The binder covered a surface of RNA pyrophosphohydrolase made up of a strand, the loop that follows it, and a helix leading into the C-terminal tail. Hydrophobic side chains lay there among charged ones and exposed backbone groups.

Target sequence: MIDNDGYRLNVGIVICNKKGQVLWAKRYGQYSWQFPQGGIHLTESPEEAMYRELFEELGLNKKDVRILTSTHYWLRYKLPKHLVRWNTDPVCIGQKQRWFLLELTCDDSNINVECTKAPEFDGWCWVSFWYPVRQVVSFKRDVYRQVMKEFFSFVSLIQKHLI

Starting minibinder, 84 residues: GVELSDEDIEELARIGMSSGKNPSPSDYMLIAKALAAIIANKKGLDVEEQQKLADKLVKEVLELAKTKSPEEVFKELRKIAKEN

Predicted complex (target, then binder):
Amino acid sequence: MIDNDGYRLNVGIVICNKKGQVLWAKRYGQYSWQFPQGGIHLTESPEEAMYRELFEELGLNKKDVRILTSTHYWLRYKLPKHLVRWNTDPVCIGQKQRWFLLELTCDDSNINVECTKAPEFDGWCWVSFWYPVRQVVSFKRDVYRQVMKEFFSFVSLIQKHLI
Amino acid sequence: GVELSDEDIEELARIGMSSGKNPSPSDYMLIAKALAAIIANKKGLDVEEQQKLADKLVKEVLELAKTKSPEEVFKELRKIAKEN
Repeated sequence: MIDNDGYRLNVGIVICNKKGQVLWAKRYGQYSWQFPQGGIHLTESPEEAMYRELFEELGLNKKDVRILTSTHYWLRYKLPKHLVRWNTDPVCIGQKQRWFLLELTCDDSNINVECTKAPEFDGWCWVSFWYPVRQVVSFKRDVYRQVMKEFFSFVSLIQKHLI
Repeated sequence: GVELSDEDIEELARIGMSSGKNPSPSDYMLIAKALAAIIANKKGLDVEEQQKLADKLVKEVLELAKTKSPEEVFKELRKIAKEN
């Protein structure tokens, strides 16, 4: 779904463990890594979209995770001009994302990136909390920085067993 | 209600110091959300109950911050926890 300003409505997912590491996923057939993310359908809330994407991309169900927090506002990034498809109506110029911080509450073996017929990812690993901000493609970096800045305190609380 | 430990207060204070000595409005929102998560963990609240509590506490903490110093707001956090 694309809004009046040309932004596709989207959710992003940061999954942490008790060590304060975050799940980093490799795009299928590419040397490109990202957080899980996906479009919001017209009939979905952001949370409903998050759980649907969680299953489709990682094979994880609602019972396998705990929501720690989410952003209360939209975070936007523009696509580089060479990635915009100008001959579409409406033209999609970027993405507008709500972000969720989840704790994985199941064994790592429950993660299955090839759960569906058309997997988004073909690998995953735990990485240090700030690593994705340094490694993500440049046009997403400001969004990732803001997301990780907001989520950092909650990961600290998890590591200290306060939540 | 719940009783906050010294460690709980220390972690909430660290959130408030992230913008320097005086918390910004966004710092107070994060403090309130973290407080709701701590209360929810101690009481065993579900996700919906935690979200309702977080919304309530964001409003309460931001309102306190309009007229009270950071020190006074932090003193109120134990009371807020006991009342929720």

All structures and binding effects described here were computed, and none was measured.

In the starting model, binder helix 1 lay against the target's helix and tail, where its Glu11 formed a salt bridge with target Lys160. On binder helix 2, Leu30 and Lys33 both met target Glu150, while helix 3 reached the strand. Each candidate was made from the best design so far, the incumbent, and compared with it. Substitutions always refer to the binder.

## Candidate 1: D8Q and V47S

Together, D8Q in helix 1 and V47S in helix 3 were predicted to strengthen binding greatly. Asp8 had only grazed target Leu162, whereas the longer, neutral Gln8 rested against it and hydrogen-bonded to its backbone. Ser47 gave up most of valine's contact with target Ile67. Elsewhere, binder Ile38 met target Ile163, and binder Asn41 moved its hydrogen bond from the Leu162 backbone to target Arg66. A better hold on the tail may explain the gain, although neither substitution was tested alone. Both were carried forward.

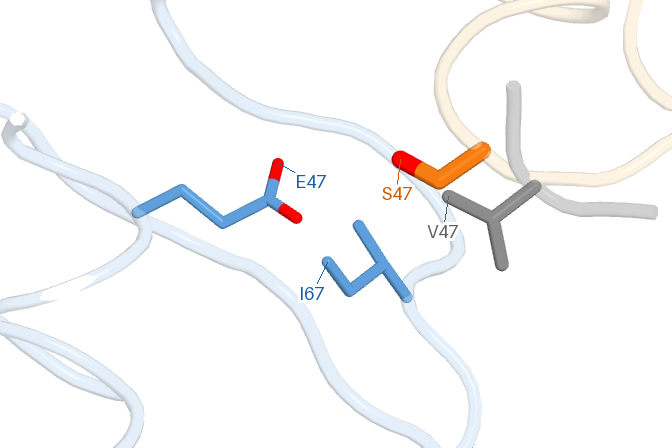
V47S beside target Glu47 and Ile67, with the old side chain gray, the new one orange and target residues blue. Dashes in these pictures mark polar contacts in a single prediction; a bond that most other predictions lack is treated as absent in the text.

## Candidate 2: E7Y, Q8W, E11S and A34M

With E7Y, Q8W and E11S in helix 1 and A34M in helix 2, predicted binding was reduced. Tyr7 lost contact with target Leu162, and Trp8 touched it without glutamine's hydrogen bond. The short Ser11 lost both the salt bridge to target Lys160 and the packing around it. Met34 gained packing against target Ser153, Phe154 and Leu157, but the losses along helix 1 probably counted for more. The incumbent stayed.

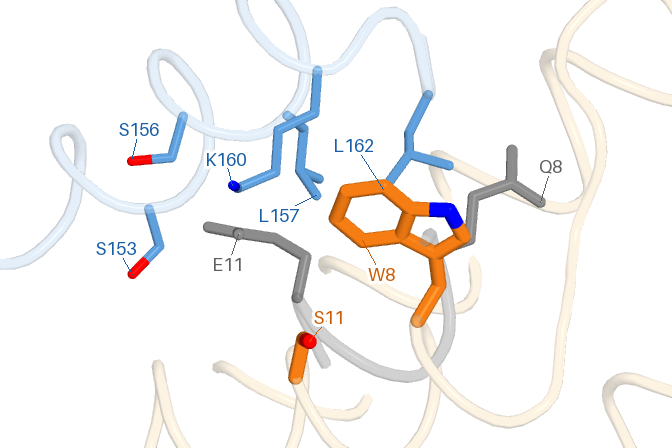
E11S and Q8W near target Leu157, Lys160 and Leu162.

## Candidate 3: L30F

L30F, in helix 2, was predicted to weaken binding sharply and was dropped. Leu30 had lain against target Glu150, while the phenyl ring lay against target Ser153 and Phe154 instead. The larger, rigid ring may have fitted poorly against this helix, even with an aromatic neighbour available.

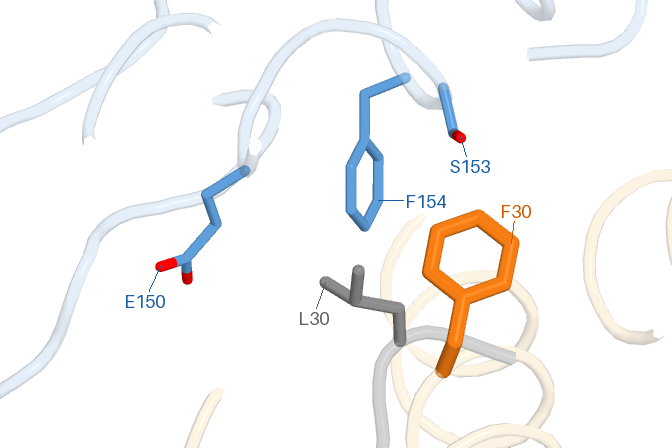
L30F with target Glu150, Ser153 and Phe154.

## Candidate 4: K33I, S47V, Q50Y and Q51L

Predicted binding was greatly reduced by K33I in helix 2 combined with S47V, Q50Y and Q51L in helix 3. In the incumbent, Lys33 paired with target Glu150 and leaned on Phe154, Gln50 hydrogen-bonded to the backbone of target Leu68, and Gln51 to target His72. The candidate could not be placed reliably on the target, so its contacts were unknown. Trading several polar partners for hydrophobic side chains was a plausible cause, and none of the substitutions was kept.

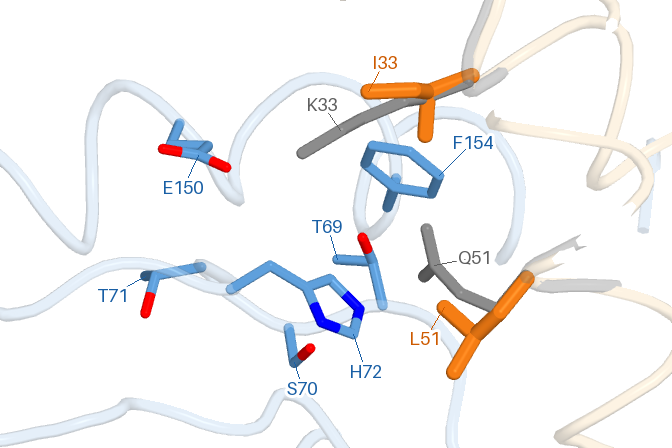
K33I and Q51L, overlaid on the earlier design's pose, near target His72, Glu150 and Phe154.

## Candidate 5: E11I, N41E, S47L and Q51H

The set E11I, N41E, S47L and Q51H, spread over three helices, was predicted to weaken binding greatly. No dependable bound arrangement emerged. Isoleucine could not reproduce the salt bridge from Glu11 to target Lys160, and the hydrogen bonds from Asn41 to target Arg66 and from Gln51 to target His72 were also put at risk. The individual effects could not be separated, and the incumbent remained.

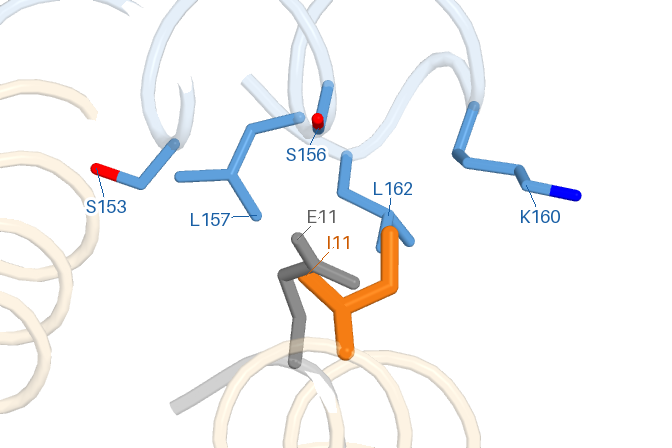
E11I among target Leu157, Lys160 and Leu162.

## Candidate 6: S26E

S26E, in helix 2, left predicted binding essentially unchanged. Ser26 had made no lasting contact, whereas Glu26 formed a hydrogen bond with target Gln146 and a salt bridge with Lys149. It also brought a negative charge close to target Glu150, and binder Lys33 lost its salbridge to that residue while gaining a bond to the backbone of target Ser70. Gains and costs apparently cancelled, and the candidate was not adopted.

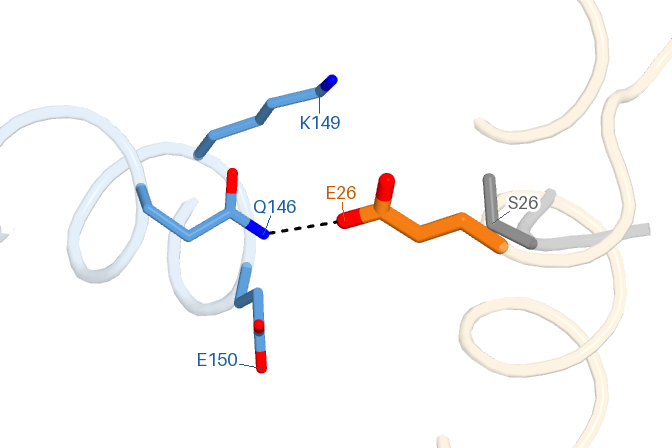
S26E beside target Gln146, Lys149 and Glu150.

## Candidate 7: R14D

Reversing a charge in helix 1 with R14D reduced predicted binding. Arg14 had sat near the like charge of target Lys160, but the short Asp14 found no stable partner there. Binder Glu11 gained a hydrogen bond to target Ser156, while binder Glu7 lost its packing against target Leu162. These contacts did not clearly explain the result, but removing an apparent repulsion was evidently not enough. Arg14 stayed.

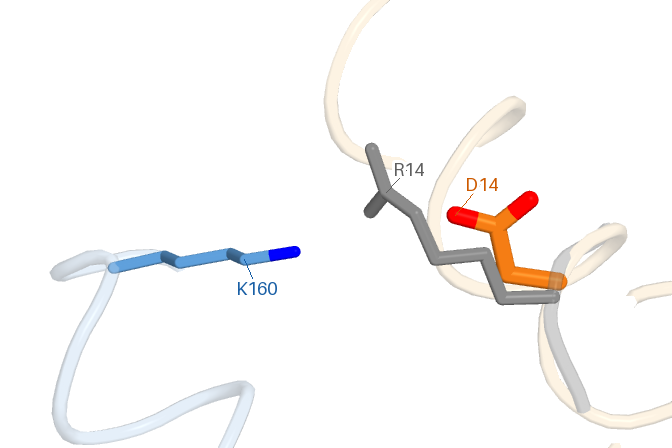
R14D and target Lys160.

## Candidate 8: A37L

A37L, in helix 2, greatly improved predicted binding. In the incumbent, Ala37 reached only target Phe154. Leucine reached target Leu68, Phe154 and Ile163, spanning strand, helix and tail, and probably filled a hydrophobic hollow that a methyl group had left open. Nearby, binder Ala34 settled against Phe154, and binder Lys33 and Gln50 gained hydrogen bonds to the backbone of target Ser70 and Ile67, respectively. This candidate became the incumbent.

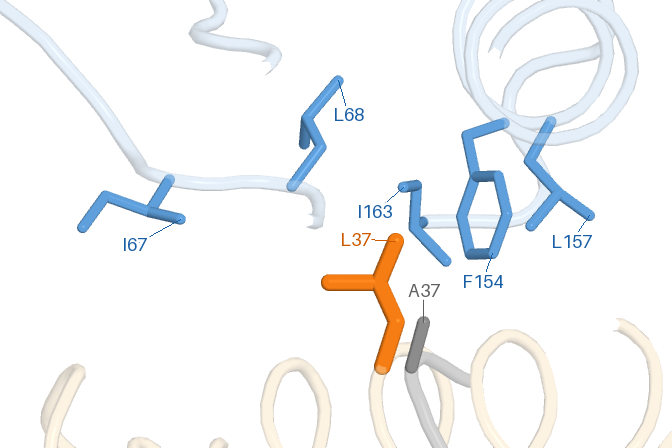
A37L among target Leu68, Phe154 and Ile163.

## Candidate 9: S26E and Q50R

Predicted binding was about the same when S26E was paired with Q50R. Glu26 lay near the like charge of target Glu150, this time without a salt bridge. Gln50 had hydrogen-bonded to the backbone of target Ile67 and Leu68, whereas Arg50 only skimmed the strand. The contacts did not explain why this loss cost so little. The incumbent was retained.

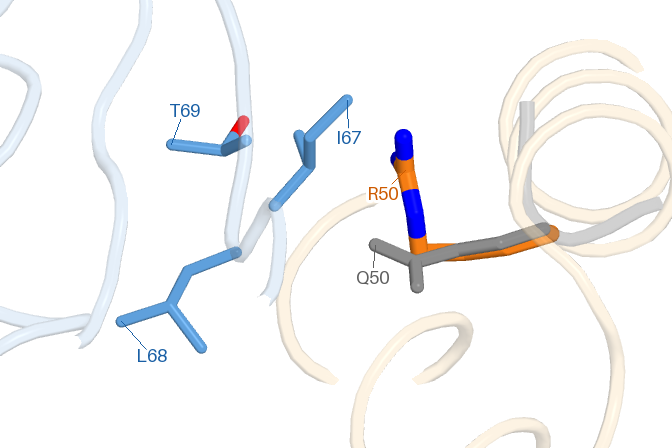
Q50R beside target Ile67, Leu68 and Thr69.

## Candidate 10: L30I and Q50R

Combining L30I with Q50R was predicted to weaken binding markedly. Ile30 lay against target Phe154 in place of Glu150, and Arg50 again lacked the backbone hydrogen bonds. Binder Lys33 also lost its bond to target Ser70, and binder Ala34 its contact with Phe154. The pair seemed to loosen helices 2 and 3 together and was discarded.

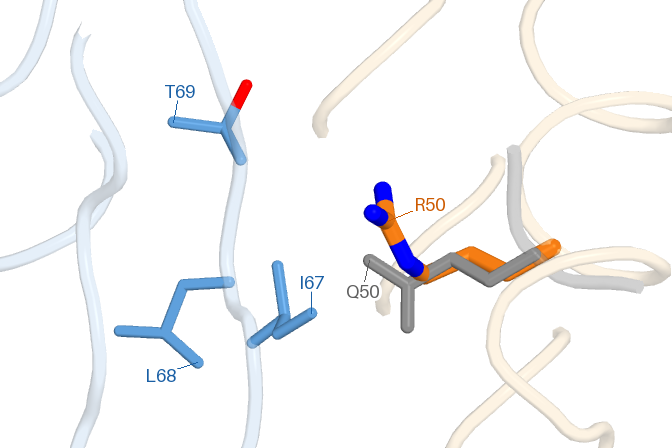
Q50R with the target strand at Ile67, Leu68 and Thr69.

## Candidate 11: Q50R

On its own, Q50R reduced predicted binding, so Gln50 stayed. Arginine kept only a glancing contact with target Ile67. A glutamine amide can both donate and accept hydrogen bonds, which suits exposed strand backbone, whereas arginine's side chain only donates. That likely cost was present in candidates 9 and 10 too, where S26E appeared to offset it and L30I to deepen it.

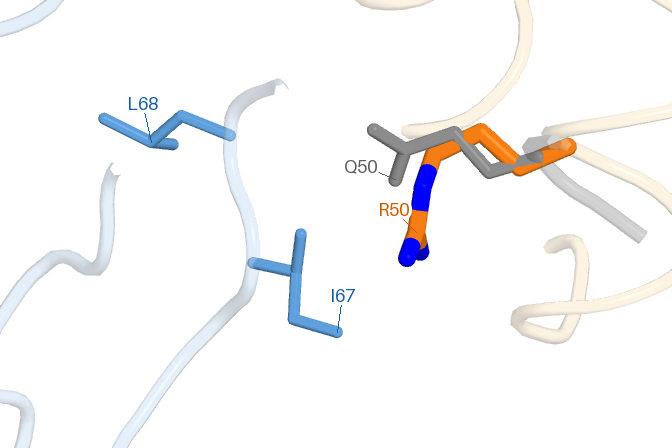
Q50R near target Ile67 and Leu68.

## Candidate 12: E7Q and L37V

E7Q together with L37V was predicted to weaken binding. Position 7 only brushed target Leu162 before and after. Val37 still touched target Leu68, Phe154 and Ile163, and binder Leu30 gained contact with Phe154. The shorter valine, which also favors helices less, may have filled the hollow less completely, though its effect was not isolated. Neither substitution was kept.

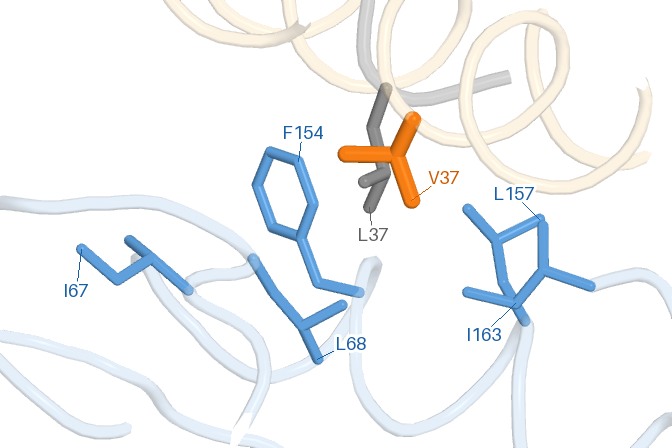
L37V facing target Leu68, Phe154 and Ile163.

## Candidate 13: L37Y

With L37Y alone, predicted binding was greatly reduced, and Leu37 was retained. The model gave no trustworthy placement of the binder. Tyrosine was probably too bulky for the space between target Leu68, Phe154 and Ile163, and its hydroxyl may have been costly to bury there.

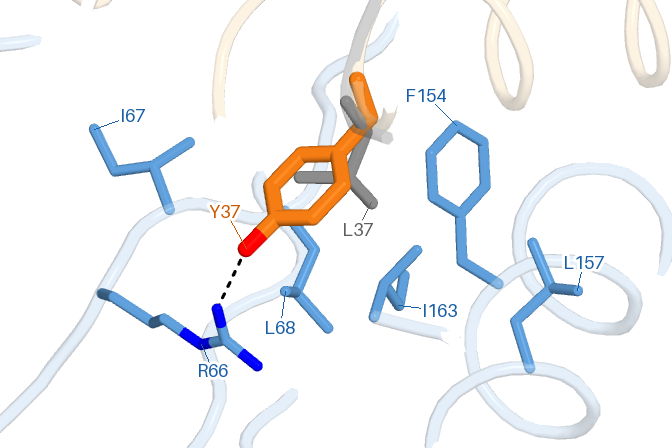
L37Y with target Arg66, Leu68, Phe154 and Ile163.

## Candidate 14: R14F, L30F, K33H and L37Y

Introducing R14F, L30F, K33H and L37Y at once was predicted to weaken binding severely. The bound arrangement was too uncertain to read contacts from. L30F and L37Y had each been damaging alone, and K33H removed the lysine that reached target Ser70 and Phe154, so several causes were plausible. The incumbent stood.

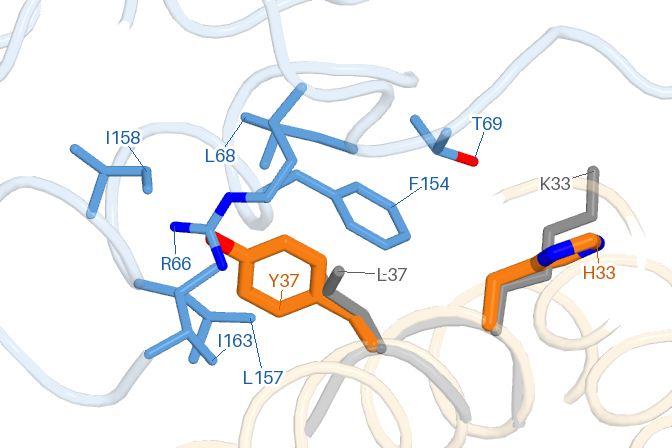
L37Y and K33H, overlaid on the earlier design's pose, near target Leu68, Phe154 and Ile163.

## Candidate 15: M17R, S26E, L30I and K82A

With M17R in helix 1, S26E and L30I in helix 2, and K82A in helix 4, predicted binding was improved. Positions 17 and 82 had no persistent target contact before or after, and Glu26 only just reached target Lys149. Ile30 kept leucine's contact with target Glu150 and added Phe154, while binder Lys33 gained packing against target His72. Broader packing may have helped, but L30I had behaved differently beside Q50R, and no single substitution could be credited. All four were carried forward.

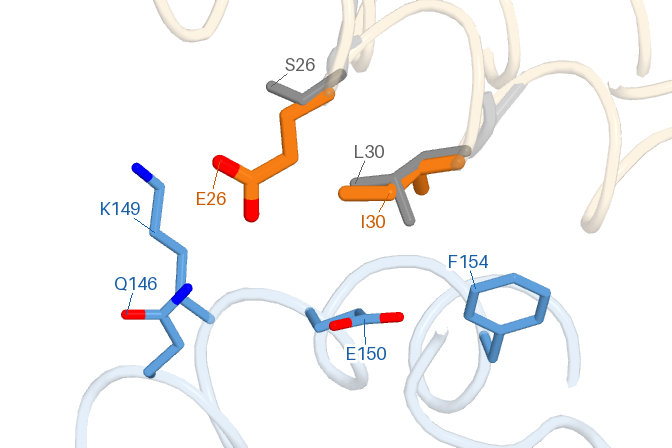
L30I and S26E near target Lys149, Glu150 and Phe154.

## Candidate 16: E26D and N41Y

E26D and N41Y, at opposite ends of helix 2, made no appreciable difference to predicted binding. Asp26 hydrogen-bonded to target Tyr73. Tyr41 stayed against target Ile163 and exchanged asparagine's hydrogen bond to Arg66 for packing against Arg66 and Leu68 and a bond to target Glu103. Binder Lys33 lost contact with target His72. The exchange seemed roughly even, and the incumbent was kept.

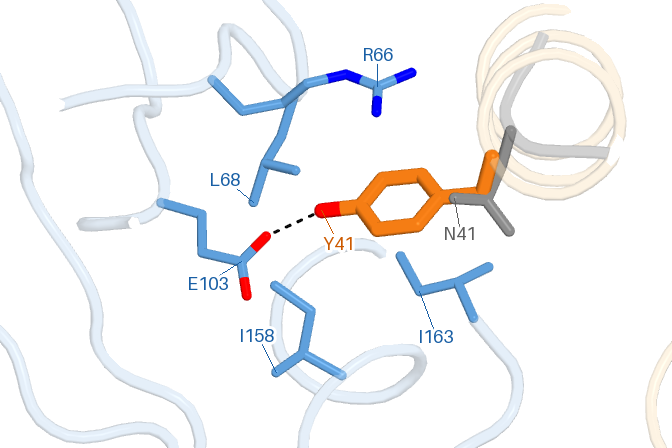
N41Y among target Arg66, Leu68, Glu103 and Ile163.

## Candidate 17: L37V and N41L

The pair L37V and N41L was predicted to weaken binding greatly and was not adopted. Val37 retained leucine's partners with a smaller side chain, while Leu41 touched target Arg66 and Ile163 but could not hydrogen-bond to the arginine. Binder Ile30 also lost contact with target Glu150, although binder Glu11 gained a bond to target Ser156. An underfilled hollow and a missing polar bond may have compounded each other.

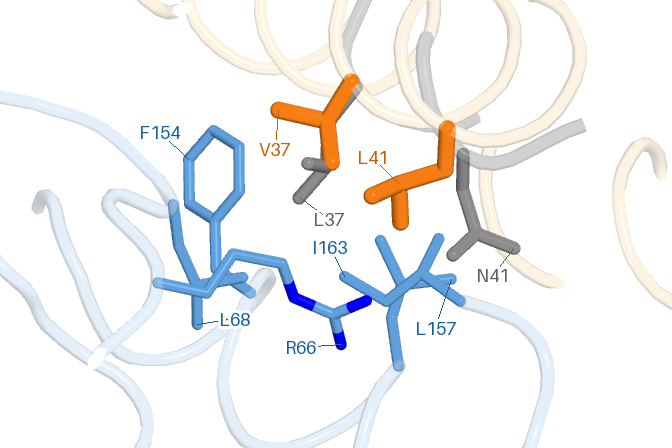
L37V and N41L near target Arg66, Leu68, Phe154 and Ile163.

## The resulting design

The best design overall was candidate 15, which carried D8Q, M17R, S26E, L30I, A37L, V47S and K82A. Its interface was modelled with confidence, and its predicted binding was far stronger than that of the starting design.

Final sequence: GVELSDEQIEELARIGRSSGKNPSPEDYMIIAKALALIIANKKGLDSEEQQKLADKLVKEVLELAKTKSPEEVFKELRKIAAEN

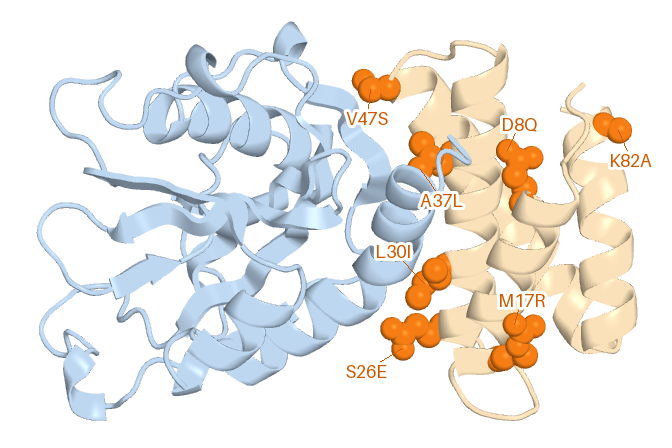
The final complex, with the target pale blue, the binder pale orange and side chains that differ from the start as orange spheres.

## What the target wanted from a binder

The predictions favored a medium-sized aliphatic side chain at binder position 37, between target Leu68, Phe154 and Ile163. Leucine did best: alanine appeared too small, tyrosine too large, and both candidates with valine fell behind. Binder Ala34 and Ile38 extended this packing. At position 30, the predictions favored leucine or, depending on the accompanying substitutions, isoleucine over phenylalanine.

Around this hydrophobic centre, the favored designs kept polar side chains with specific partners. Binder Gln50 bonded to the backbone of target Ile67 and Leu68, and binder Gln8 to that of Leu162. Binder Glu11 and Lys33 paired with target Lys160 and Glu150, respectively, and binder Asn41 bonded to target Arg66. Tyrosine, which also formed a hydrogen bond, was tolerated at position 41 alongside E26D.

The predictions argued against aromatic rings at positions 30 and 37, aspartate at 14 and, in most settings, arginine at 50. They also disfavored replacing several of the surrounding polar residues with hydrophobic ones at once.